The starting design is a 94-residue minibinder modelled against an archaeal YbhB/YbcL family Raf kinase inhibitor-like protein. It lays several β-strands and its last residue across a surface made mostly of target loops.

Target sequence: MNSESIYSMRVVSSAFKNEDFIPIKYTCDGQDLSPELEWDLVTNAKSYAIIVEDPDAPGGTFIHWVIYNITTNRLPEGVPRLYKSQYGVQGVNDFGNIGYNGPCPPKTHPPHRYYFYVYAIDTILLEIKNINADKLKSLMEGHGIERGFVMGKYKRK

Starting design: MLSKEELEEKLKEVIEEIFKEMKLPEPEEYEFKYGEDNIIVEAKTEENDVKMFVKFQKNKLIMNIRLKDYTEDEPHPYNFRASLEGDKLEIVEE

The binder's third and fourth strands meet the target loop running from V92 to N97. The fifth reaches from target C104 and R156 across to target G59 and G60, and the sixth touches target P106. Every structure and outcome here is a computed prediction, and no affinity has been measured.

Each round makes a substitution in the working design, meaning the best design so far. Target residues are always marked as such, and all others belong to the binder.

Problem. I40F puts an aromatic ring on the second strand, where isoleucine only grazes target G96. How should the variant rank against the starting design in predicted binding?

Solution. Below it, so I40 stays. The variant cannot be placed on the target with confidence. The ring may be too bulky, but so faint an original contact explains little.

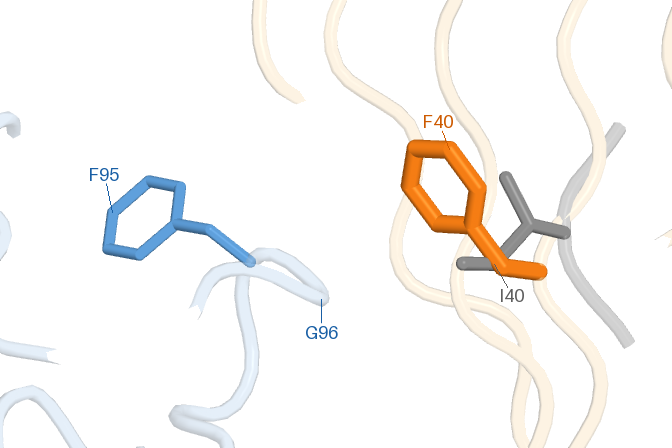
I40F beside target F95 and G96, with the old side chain gray, the new one orange and target residues blue. Only one of the repeated predictions is pictured each time, with dashes for its possible hydrogen bonds; only those that persist from model to model count as bonds in the text.

Problem. R81, on the fifth strand, hydrogen-bonds to the backbone of target G59 and G60, rests against target G59 and F62, and forms a salt bridge with target D94. Where does R81S stand relative to the working design?

Solution. Far behind in predicted binding, and no reliable pose emerges. Serine is short and neutral, so it probably cannot link the target's glycine loop to the aspartate as arginine does.

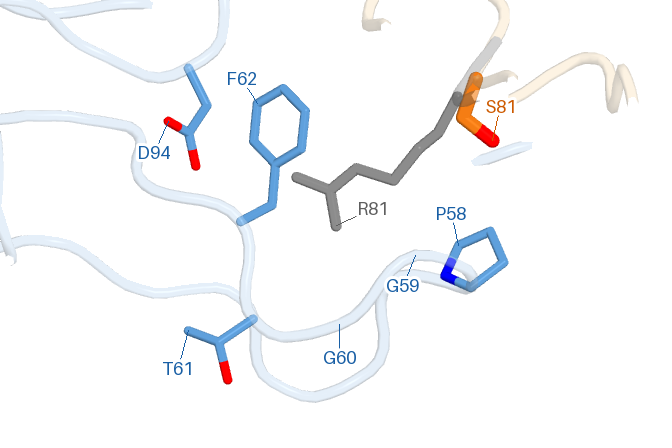
R81S with target G59, G60, F62 and D94.

Problem. P77, also on the fifth strand, lies against target C28 and C104, and its backbone hydrogen-bonds to target R156. Does P77E undermine what the working design does well?

Solution. Yes, predicted binding is weaker, and the binder's placement becomes uncertain. Despite the nearby target arginine, a carboxylate probably suits the largely nonpolar cysteine patch poorly.

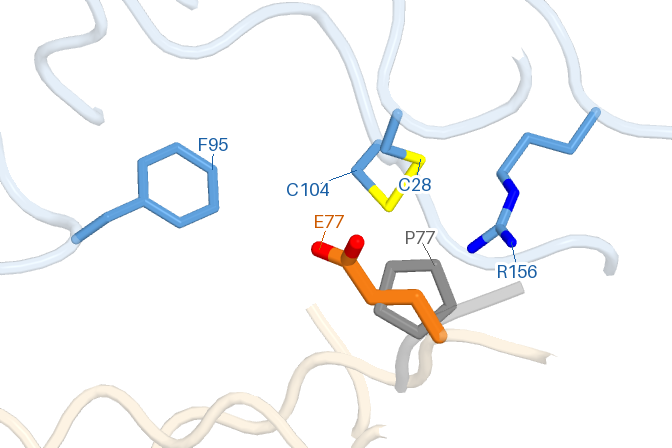
P77E with target C28, C104 and R156.

Problem. F53, on the third strand, presses against target V92, D94, F95 and G96. What is the call on F53R: keep, cut or indifferent?

Solution. Cut; predicted binding worsens greatly. There is no trustworthy complex to inspect, but a flexible, charged side chain seems a poor replacement for a flat ring that covers this stretch of loop.

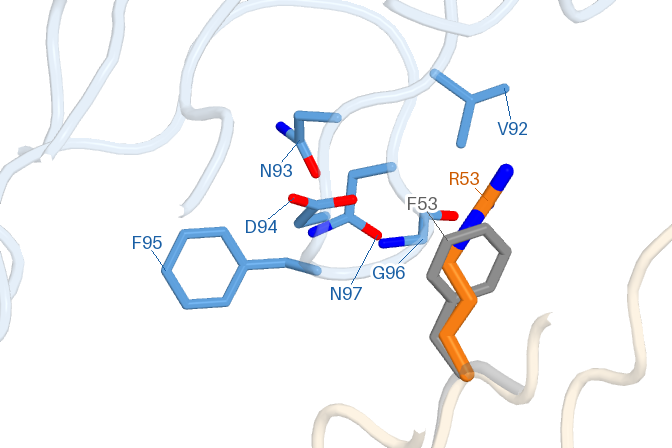
F53R laid onto the earlier design's pose, beside target V92 through N97.

Problem. N79, on the fifth strand, touches target C104 and hydrogen-bonds to its backbone. How should N79Y rank against the working design?

Solution. Far below it in the predictions, with no convincing bound arrangement. A small amide can bond to a backbone at close range, whereas tyrosine probably needs more room and carries its polar group too far out.

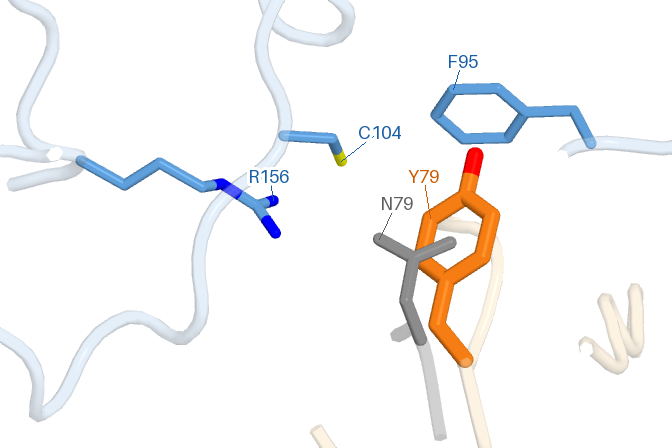
N79Y with target F95, C104 and R156.

Problem. R81N puts an amide in place of the arginine that contacts target G59, G60, F62 and D94. Where does this variant stand?

Solution. Far behind the working design in predicted binding, its position unresolved. Asparagine and serine can both form hydrogen bonds, so their shared outcome suggests that this site needs arginine's reach, its charge or both.

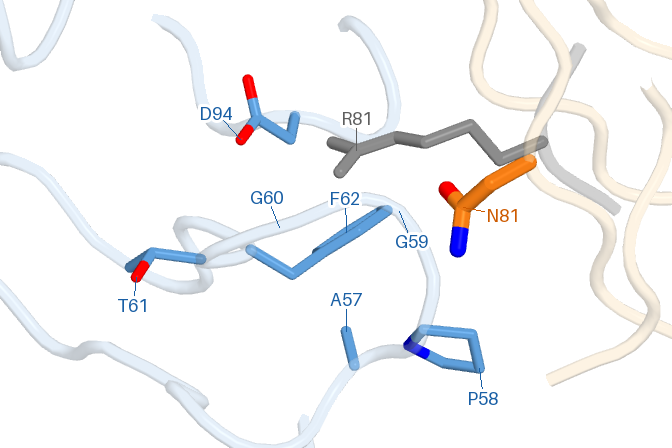
R81N laid onto the earlier design's pose, near target G59, G60, F62 and D94.

Problem. E93, on the sixth strand, leans on target P106. Does the nonpolar substitution E93I undermine the working design?

Solution. Yes, predicted binding falls sharply, and the model offers no dependable pose. Isoleucine might seem a natural partner for proline, and the original contact does not explain the loss.

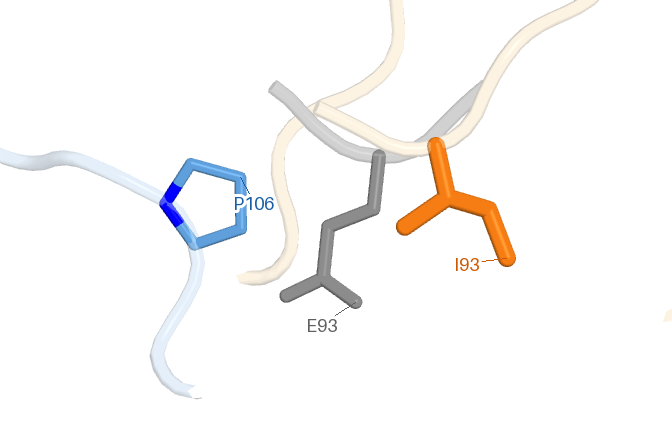
E93I beside target P106.

Problem. P77I puts a branched hydrocarbon where proline meets target C28 and C104 and bonds through its backbone to target R156. Keep, cut or indifferent?

Solution. Keep; predicted binding improves, and P77I enters the working design. I77 retains the contact with target C104 and the backbone bond to target R156, though it no longer rests on target C28. Isoleucine may preserve the nonpolar character that glutamate lacks while suiting a β-strand better than proline.

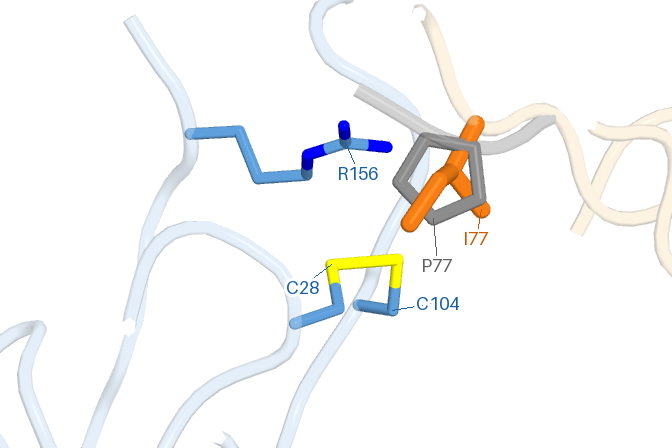
P77I with target C28, C104 and R156.

Problem. K55, on the third strand, forms a salt bridge with target D94. How should K55R rank against the working design, which now carries I77?

Solution. Far below it in predicted binding, so K55 stays. R55 only brushes target D94, and the salt bridge is gone. The charge is unchanged, which suggests that the longer, broader arginine cannot adopt the geometry this pairing needs.

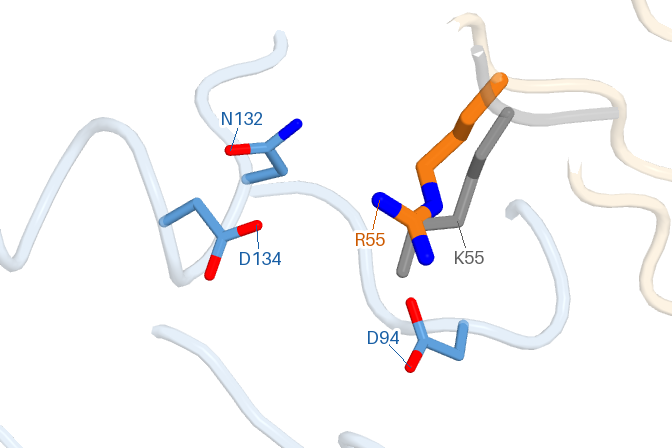
K55R with target D94, N132 and D134.

Problem. I77 sits against target C104, with its backbone bonded to target R156. Where does I77W stand relative to the working design?

Solution. Far behind in the predictions, and the variant finds no clear seat on the target. With glutamate also faring poorly here, the likely preference is for a nonpolar side chain of moderate size, which tryptophan exceeds.

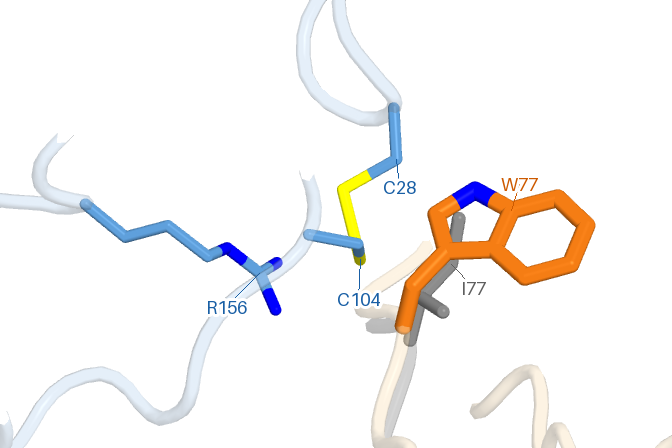
I77W with target C28, C104 and R156.

Problem. E93F brings an aromatic ring to the position where glutamate touches target P106. Does it undermine the working design?

Solution. Yes, predicted binding is worse. F93 has no stable contact with the target, and other contacts shift. E94 leaves target A57, touches target P106, bonds to the backbone of target K107 and forms a salt bridge with target R156. R81 loses its hydrogen bond to target G59 and its contact with target F62. E93 may therefore help hold the end of the chain in a position that suits R81.

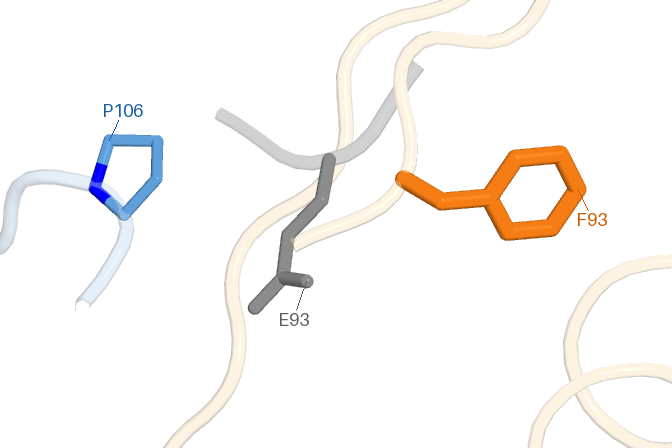
E93F beside target P106.

Problem. K51, on the third strand, hydrogen-bonds to target N97 and to the backbone of target G96. What is the call on K51E: keep, cut or indifferent?

Solution. Cut; predicted binding is much worse, and the pose is unreliable. Lysine donates hydrogen bonds, whereas a carboxylate only accepts them, so reversing the charge probably breaks these links to the loop.

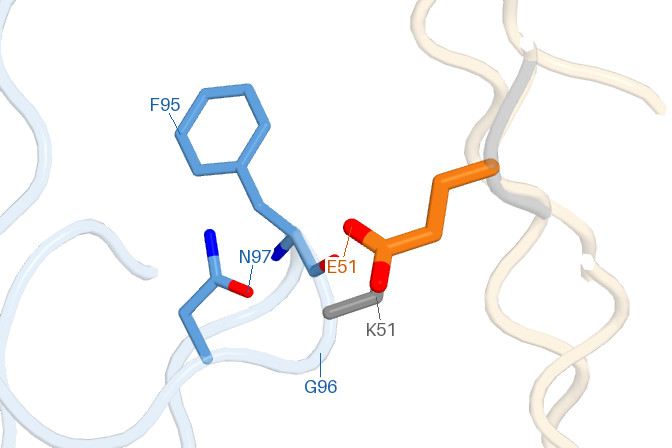
K51E laid onto the earlier design's pose, beside target F95, G96 and N97.

Problem. R66, on the fourth strand, lies against target F95. How should R66Y rank against the working design?

Solution. Far below it in predicted binding, with no well-defined complex. Arginine can lay its charged group against an aromatic face, and the stiffer tyrosine may be unable to reproduce that fit.

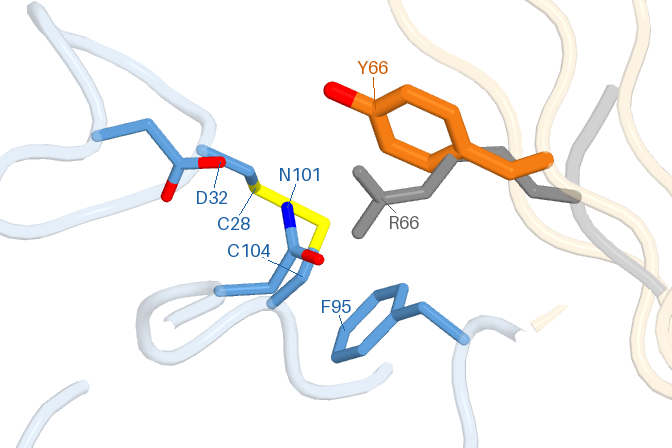
R66Y with target C28, D32, F95, N101 and C104.

Problem. E93A trims the glutamate that touches target P106 down to a methyl group. Where does this variant stand?

Solution. Far behind the working design in the predictions, and its placement is doubtful. Small, branched and aromatic nonpolar replacements all lose here. That points to glutamate's charge or polarity, although E93 has no modelled salt bridge with the target to support the idea.

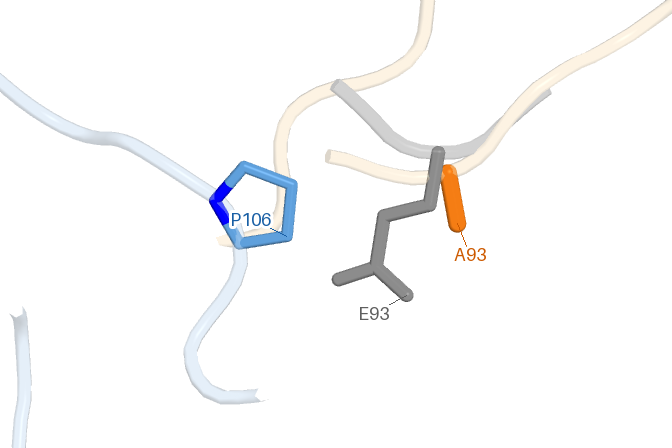
E93A laid onto the earlier design's pose, beside target P106.

Problem. H76, on the fifth strand, makes only glancing contact with target K107. Does H76D undermine what the working design does well?

Solution. No, it builds on it: predicted binding improves, and H76D is carried forward alongside P77I. D76 forms a salt bridge with target K107. Giving that lysine an oppositely charged partner is the likely source of the gain.

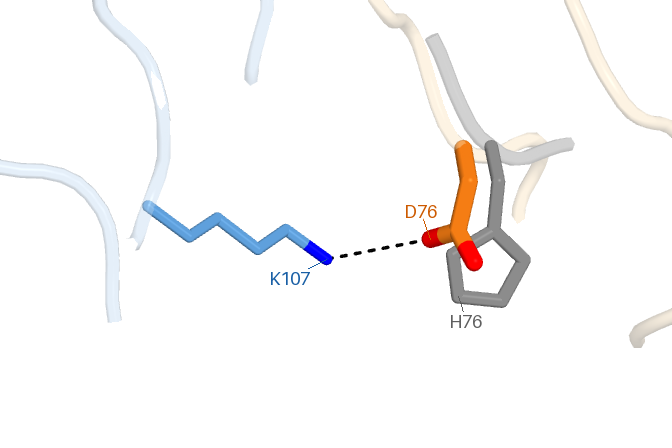
H76D beside target K107.

Problem. E94, the binder's last residue, rests against target A57, P58 and F62 and hydrogen-bonds to the backbone of target G59. Keep, cut or indifferent on E94I?

Solution. Keep; predicted binding improves, and E94I joins the working design. I94 stays against target P58 and F62 but gives up the hydrogen bond and the contact with target A57. Meanwhile, R81 gains a bond to the backbone of target P58 and loses its contact with target F62. A hydrocarbon probably suits the proline and phenyl rings better than a carboxylate does, and the adjustment at R81 may contribute.

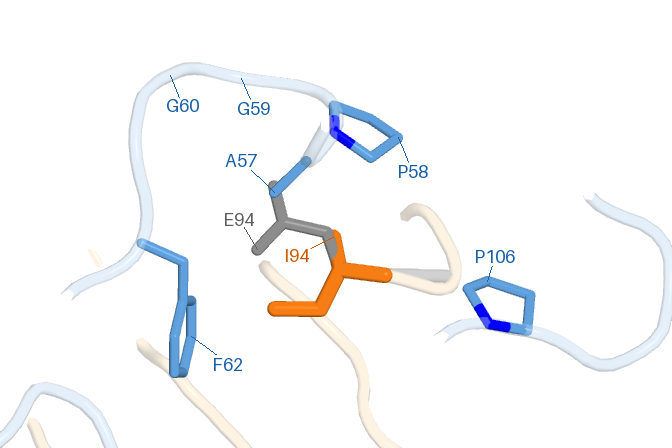
E94I with target A57, P58, G59 and F62.

The best design overall carries P77I, H76D and E94I. It ranks far above the start in predicted binding, and its interface is modelled with confidence.

Final design: MLSKEELEEKLKEVIEEIFKEMKLPEPEEYEFKYGEDNIIVEAKTEENDVKMFVKFQKNKLIMNIRLKDYTEDEPDIYNFRASLEGDKLEIVEI

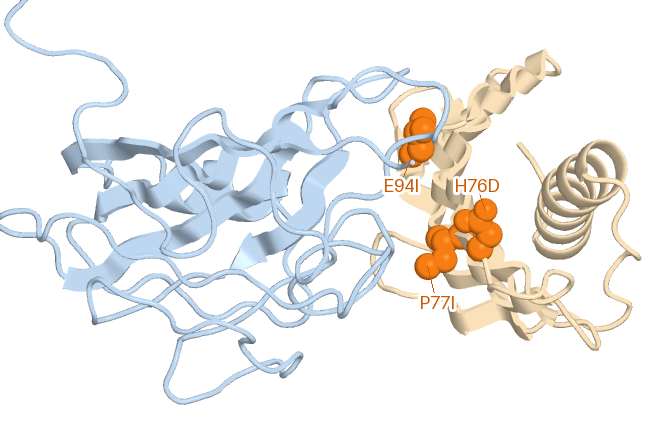
The whole final complex, with the target pale blue, the binder pale orange and the side chains that differ from the start as orange spheres.

The predictions favor a binder that meets the target loop from V92 to N97 with a flat ring surrounded by polar side chains. F53 covers the loop, K51 bonds to target G96 and N97, K55 pairs with target D94, and R66 lies on target F95. N64 also bonds to the backbone of target D94, though no round tests it.

Along the fifth strand, they favor an acid at 76 for target K107, a medium-sized nonpolar residue at 77 and a small amide at 79 for target C104, and arginine at 81 to reach the backbone of target P58 through G60. At the end of the chain, they favor glutamate at 93 but a nonpolar side chain at 94, against target P58 and F62.

They disfavor bulky aromatics at 40, 66, 77 and 79, arginine at 53, an acid at 51 or 77, short side chains at 81 and nonpolar ones at 93. Even exchanging lysine for arginine at 55 is predicted to be costly, so matching a target charge appears to depend on side-chain shape as well.